Scientist: The target is a peptidase M15C domain-containing protein: MTETLGQKQRRFTRMIGLLIEYAYQNGYELTFGDAYRDPRVHGQVGEKKSYSSAGSLHKQRLAVDFNLFRDGRYLTQTEDHRLLGEYWESLGGAWGGRFNDGNHYSLEHDGRR

The starting minibinder is: MSEEELKRIAETLLKEVEALLEKSKREGASNEKLIAVNTMVTYVRRMLNHRAYDEELLREIDEEKRALQ

Co-folded model of the target and the binder:
Amino acid sequence: MTETLGQKQRRFTRMIGLLIEYAYQNGYELTFGDAYRDPRVHGQVGEKKSYSSAGSLHKQRLAVDFNLFRDGRYLTQTEDHRLLGEYWESLGGAWGGRFNDGNHYSLEHDGRR
Amino acid sequence: MSEEELKRIAETLLKEVEALLEKSKREGASNEKLIAVNTMVTYVRRMLNHRAYDEELLREIDEEKRALQ
């Protein structure tokens, strides 16, 4: 049985809830960076119109960026996200730290992360 | 401007904003400043990773970098 795009998007959102709780359970705090990038502003999937890549998963509600904190301090390194990134991967997600983009959490879709 | 020219601009800018991030960390900058500088680093890296350059964004990041130095 094949998951629809809409089902995948809602599963992604549930996974974000799990990630957020995991972060706080482990002594981290978060704020959102970019989540949804509206194609009316950023171009449709496959179109380059703004700072967003043509195939950005942010355009499809399948990616989110997080700012990470510990003990009230912003953490700046891809490796600072590793605990959260590996947890995200254990849920079936794609963590951007594997391509030096540690803030980025997504679901792989059509070969894009 | 050609993709090769934009790539070279992005590579140079990346080194500069990474240096600004490290300087800001050493100086004990606020969380807000660190987020702003790391966001510049993140988006320049993304342009390089995707080989998809936004000339206006590169210019804006360069201007912000200079204002924050």

Where do they meet?

Colleague: Mostly along the binder's second helix. Its Asn31, Leu34, Ile35 and Asn38 gather around target Tyr74, while its Arg46 forms salt bridges with target Asp65 and Asp101. The first helix touches target Thr76, and the third reaches target Tyr51. All structures and outcomes here are computed predictions, not measurements.

Scientist: Would p.Arg45Ser + p.Arg46Lys make binding worse or better?

Colleague: Far worse, in the prediction, so the starting design remains our reference. Binder Ser45 loses the contact with target Asn100. Binder Lys46 still pairs with target Asp101 but not Asp65, perhaps because lysine cannot span both carboxylates as arginine does.

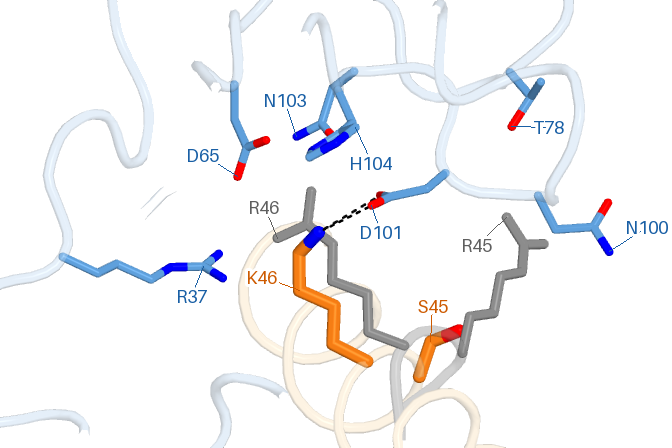
The swaps p.Arg45Ser + p.Arg46Lys near target Asp65, Asn100 and Asp101, with old side chains gray, new ones orange and target residues blue. Here and below, any dashes link polar atoms that lie close in one sampled model; some don't hold up in repeat predictions, and the text doesn't count them.

Scientist: Does p.Tyr43Glu + p.Leu57Ile give the target a stronger partner?

Colleague: No, a weaker one is predicted. Binder Tyr43 hydrogen-bonds to target Asp34 and Arg37 and rests against Tyr51, whereas the glutamate makes no lasting contact. That may be the cost, since binder Ile57 still meets target Tyr51.

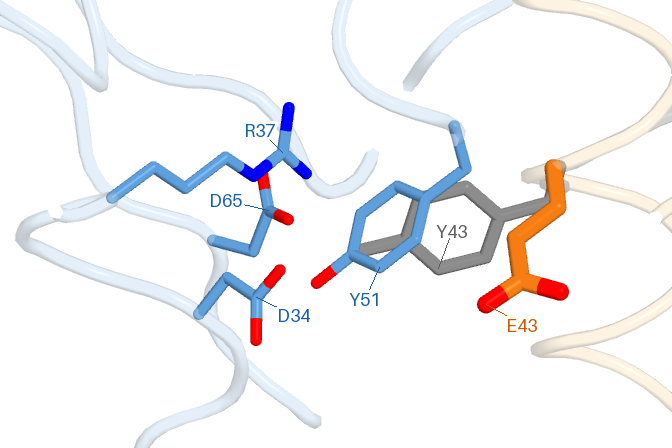
The swap p.Tyr43Glu with target Asp34, Arg37 and Tyr51.

Scientist: Is it true that p.Thr42Ile + p.Asn49Arg binds more poorly than the reference?

Colleague: No, it is predicted to bind more strongly, and becomes the reference. In the binder's second helix, Ile42 settles against target Asn103, which threonine only grazes. Binder Arg49 trades a hydrogen bond to the target's Phe99 backbone for packing against that residue and a salt bridge with Asp101. Either swap could be responsible.

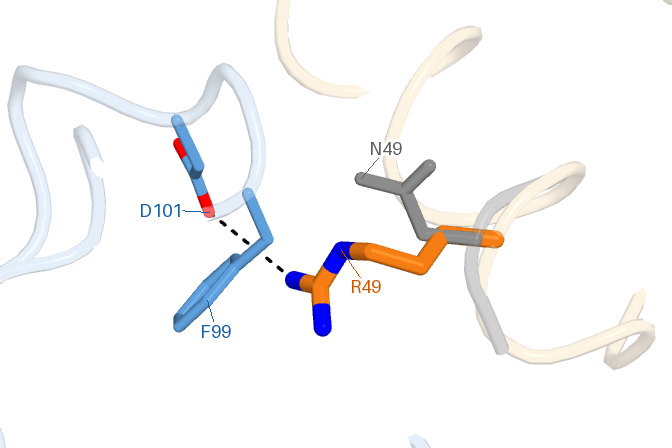
The swap p.Asn49Arg with target Phe99 and Asp101.

Scientist: Does p.Leu21Pro + p.Asp54His bind more tightly or more loosely?

Colleague: Far more loosely, by prediction, and the mutant has no reliable placement. In the reference, binder Leu21 touches target Thr76, and binder Asp54 hydrogen-bonds to the backbone of target Tyr51. Proline may disrupt the first helix, though the histidine could also contribute.

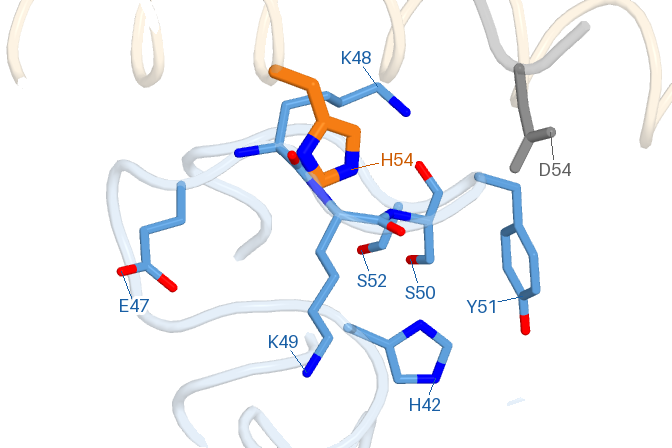
The swap p.Asp54His, overlaid on the reference pose, near target Lys48, Ser50 and Tyr51.

Scientist: Briefly, p.Arg45Gln + p.Arg49Trp and binding?

Colleague: The pair impairs predicted binding. Binder Trp49 lies against target Asn100 and Asp101 but cannot form arginine's salt bridge, and binder Gln45 finds no steady partner. Binder Ile42 also loses its packing against target Asn103.

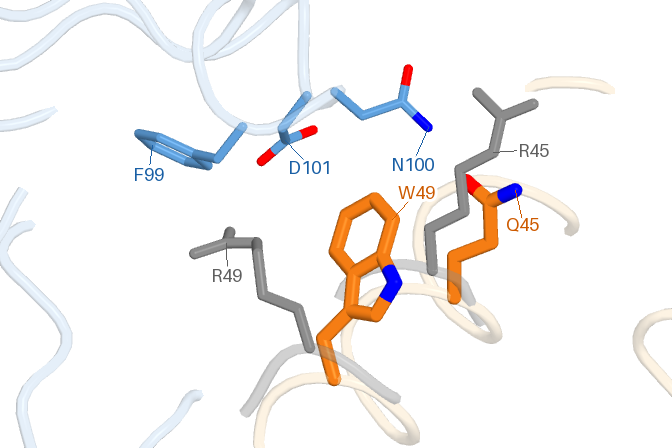
The swaps p.Arg45Gln + p.Arg49Trp with target Phe99, Asn100 and Asp101.

Scientist: If we make p.Ala52Asp + p.Leu57Ile, do we lose affinity?

Colleague: No, we gain predicted affinity, and this becomes the reference. In the binder's loop, Ala52 merely rests against target Lys48. Aspartate adds a salt bridge and a backbone hydrogen bond there, touches target Ser53 and hydrogen-bonds to the backbone of target Ala54. Binder Ile57 keeps leucine's contact, so the aspartate seems the likelier contributor. The gain comes despite binder Arg49 losing its salt bridge and binder Asp54 releasing target Tyr51.

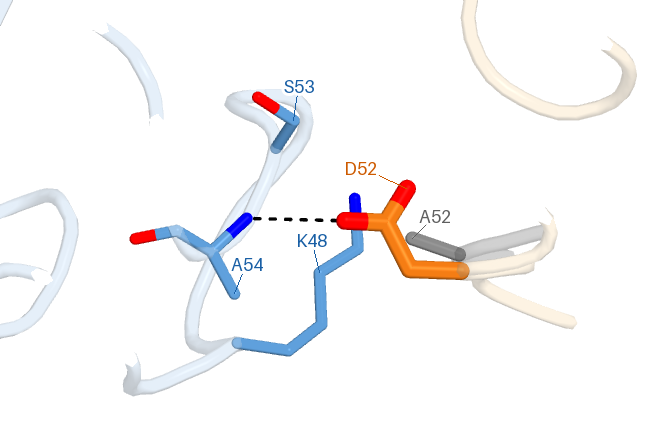
The swap p.Ala52Asp with target Lys48, Ser53 and Ala54.

Scientist: Would p.Leu34Val + p.Arg46Phe make binding worse or better?

Colleague: Much worse, as modelled. Binder Val34 still meets target Tyr74, but binder Phe46 exchanges the salt bridges to target Asp65 and Asp101 for contact with Ser53. An uncharged ring probably suits that acidic patch poorly.

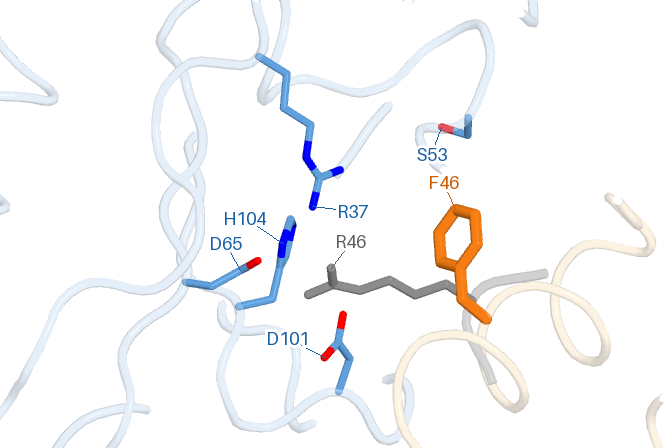
The swap p.Arg46Phe with target Ser53, Asp65 and Asp101.

Scientist: Is p.Arg45Asn + p.Arg49Asp a stronger partner than the reference?

Colleague: No, a weaker one is expected. Binder Asp49 loses arginine's packing against target Phe99, and its negative charge may be unwelcome near target Asp101. Binder position 45 stays at the edge of the interface.

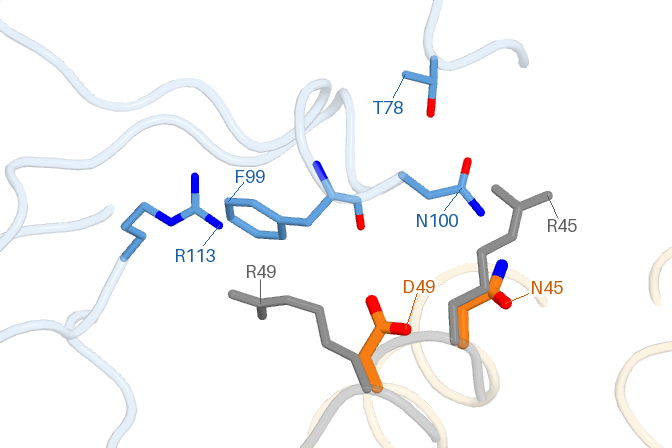
The swaps p.Arg45Asn + p.Arg49Asp with target Phe99, Asn100 and Arg113.

Scientist: Is it true that p.Glu32Asp + p.Asp52Ala binds more poorly?

Colleague: Yes, far more poorly in the prediction. Binder position 32 has no steady contact either way, while binder Ala52 gives up the bonds to target Lys48 and Ala54. Losing that network is the likely cause, even though binder Arg49 regains its salt bridge.

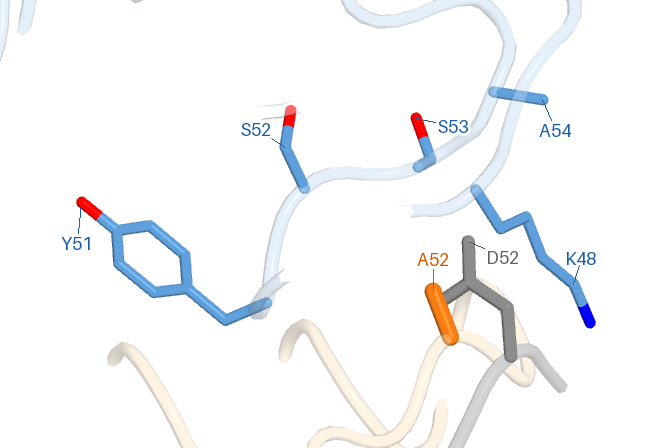
The swap p.Asp52Ala with target Lys48, Ser53 and Ala54.

Scientist: Does p.Asn38Ile + p.Arg45Tyr hold the target more tightly or more loosely?

Colleague: Much more loosely, as computed, with no dependable bound arrangement. In the reference, binder Asn38 sits against target Tyr74 and Thr76 and hydrogen-bonds to the tyrosine. Isoleucine's side chain cannot make that bond, but its effect cannot be separated from that of binder Tyr45.

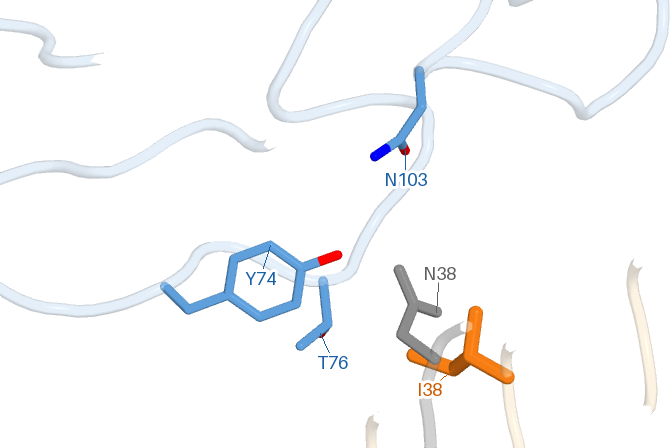
The swap p.Asn38Ile, overlaid on the reference pose, with target Tyr74, Thr76 and Asn103.

Scientist: In short, what does p.Asn31Arg + p.Tyr43Trp do to binding?

Colleague: It is predicted to impair it. Binder Asn31 hydrogen-bonds to the backbone of target Gly72 and Tyr74, whereas the longer arginine only touches target Phe69. Binder Trp43 keeps target Tyr51 and adds contact with Arg37, apparently without compensating.

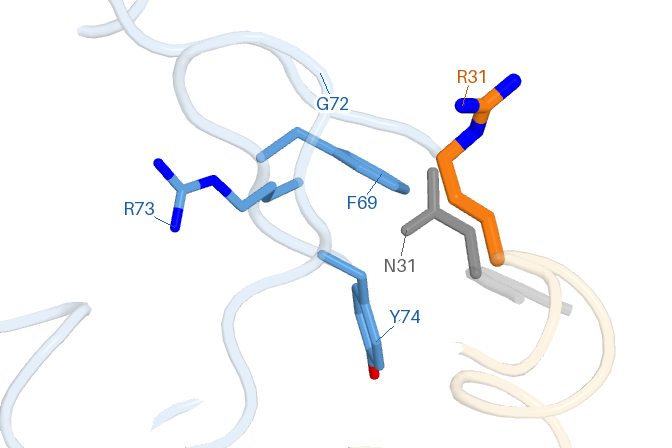
The swap p.Asn31Arg with target Phe69, Gly72, Arg73 and Tyr74.

Scientist: With p.Glu22Tyr + p.Arg45Leu, do we lose affinity?

Colleague: Yes, predicted affinity falls sharply. Both original residues only brush the target, so their own contacts don't explain it. Elsewhere, binder Ala29 loses a backbone hydrogen bond to target Arg73, and binder Asp52 its salt bridge to target Lys48, suggesting an indirect effect.

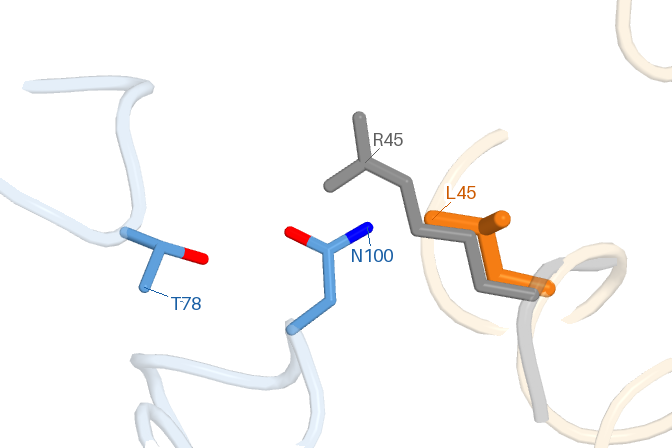
The swap p.Arg45Leu with target Thr78 and Asn100.

Scientist: Would p.Ile42Val + p.Asp54Glu make binding worse or better?

Colleague: Neither, by prediction, so the reference stays. The binder's smaller Val42 loses its packing against target Asn103, while its longer Glu54 reaches target Lys48. These changes may offset each other, or each may matter little.

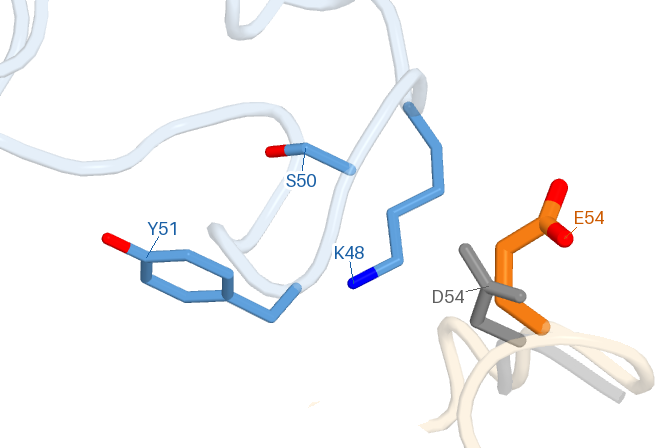
The swap p.Asp54Glu with target Lys48, Ser50 and Tyr51.

Scientist: Does p.Arg45Met + p.Asp54Asn give the target a stronger partner?

Colleague: No, a weaker one, as modelled. Both binder positions only skim the target before and after, so the contacts offer no clear explanation. Each swap removes a charge, which might matter at longer range.

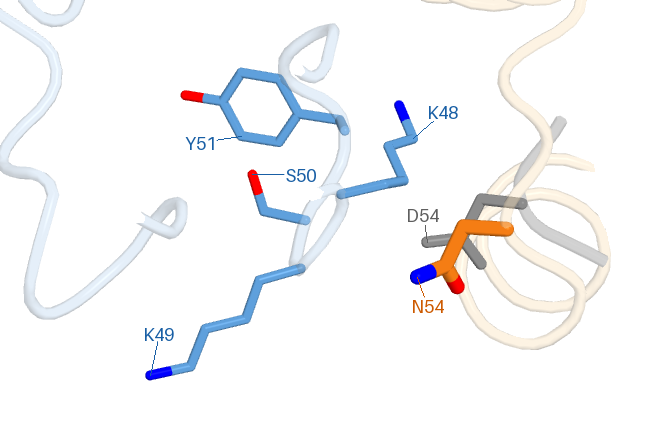
The swap p.Asp54Asn with target Lys48, Lys49, Ser50 and Tyr51.

Scientist: Is it true that p.Glu22Asp + p.Ile35Val binds more poorly?

Colleague: No, predicted binding is comparable, and the reference is unchanged. Binder Val35 loses target Phe69 but keeps Tyr74, which may be enough. Binder Asp22 gives up only a glancing contact with target Gln77.

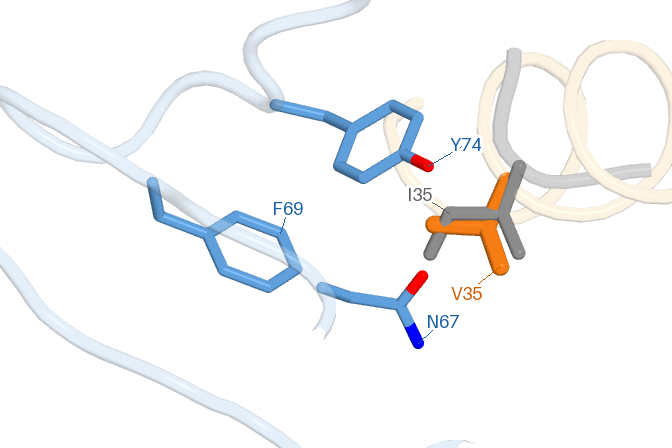
The swap p.Ile35Val with target Asn67, Phe69 and Tyr74.

Scientist: Does p.Tyr43Glu + p.Asp54Ser bind more tightly or more loosely?

Colleague: More tightly, in the prediction, making this mutant the reference. Binder Glu43 only grazes target Tyr51, and binder Ser54 hardly meets target Lys48, so neither obviously explains the gain, although binder Ile57 now reaches target Ser50. The same glutamate features in an earlier losing mutant, but there it replaces a tyrosine with hydrogen bonds to target Asp34 and Arg37. Here those bonds are already absent, so the swap may cost less.

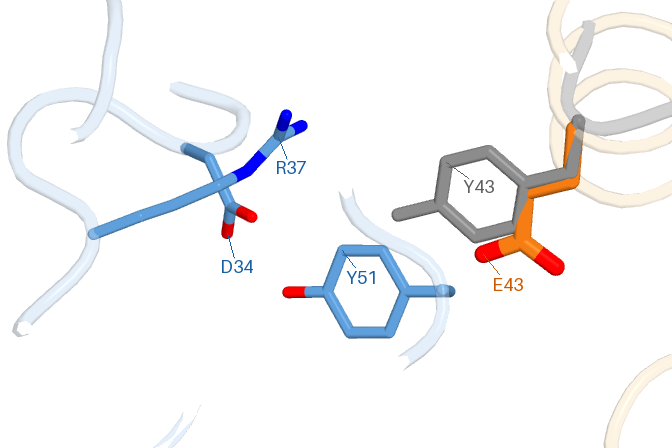
The swap p.Tyr43Glu with target Asp34, Arg37 and Tyr51.

Scientist: Briefly, p.Asn31Phe + p.Asp52Asn and binding?

Colleague: The pair greatly impairs predicted binding. Binder Phe31 still lies against the target but loses the hydrogen bonds to its Gly72 and Tyr74 backbone. Binder Asn52 touches target Lys48 without aspartate's salt bridge or hydrogen bonds. Packing alone seems a poor substitute for these polar contacts.

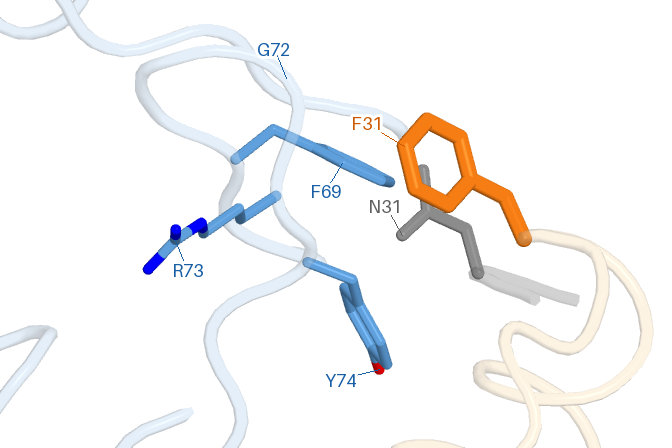
The swap p.Asn31Phe with target Phe69, Gly72, Arg73 and Tyr74.

Scientist: If we make p.Glu32Asp + p.Val41Ala, do we lose affinity?

Colleague: No, predicted affinity is kept, and the reference stays. Neither position in the binder's second helix has a steady target contact before or after. Tolerance of p.Glu32Asp here also points toward p.Asp52Ala as the damaging swap in their earlier pairing.

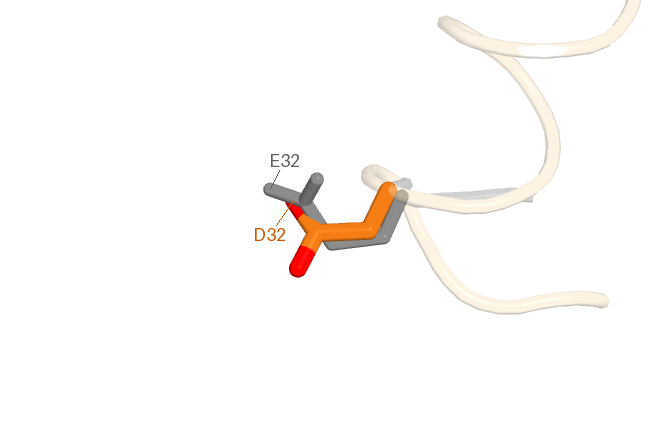
The swap p.Glu32Asp, with no target residue close enough to draw.

Scientist: Which design is best overall?

Colleague: The one carrying p.Thr42Ile + p.Tyr43Glu + p.Asn49Arg + p.Ala52Asp + p.Asp54Ser + p.Leu57Ile. It is predicted to bind far better than the start, with a confidently modelled interface.

Its sequence is: MSEEELKRIAETLLKEVEALLEKSKREGASNEKLIAVNTMVIEVRRMLRHRDYSEEILREIDEEKRALQ

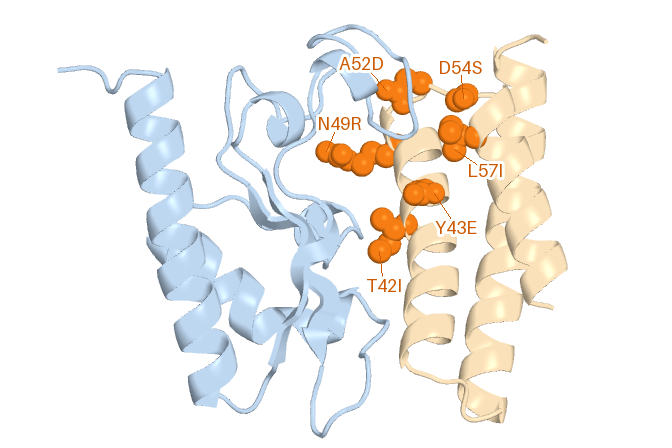
The whole final complex, with the target pale blue, the binder pale orange and side chains that differ from the start as orange spheres.

Scientist: So what does this target want from a binder?

Colleague: The swaps come in pairs, so individual roles are inferences, but the predictions favor well-placed polar anchors. Binder Asn31 and Asn38 supply hydrogen bonds to the target's Gly72 to Tyr74 loop. Binder Arg46 spans target Asp65 and Asp101, and binder Asp52 engages target Lys48 and the nearby backbone.

Around those anchors, they favor aliphatic side chains at binder positions 21, 34, 35, 42 and 57, against target Thr76, Tyr74, Phe69, Asn103 and Tyr51 respectively, plus binder Arg49 against target Phe99. Binder Glu43 and Ser54 are favored together, despite making little contact. Binder Arg45 looks worth keeping too, since every mutant replacing it fares worse.

They tolerate modest trimming at binder positions 32, 35, 41 and 42. They disfavor replacing the anchors with hydrophobic or bulkier residues, and putting proline in the first helix. Even close substitutes, such as lysine at binder position 46 or asparagine at 52, appear only in mutants predicted to bind far worse.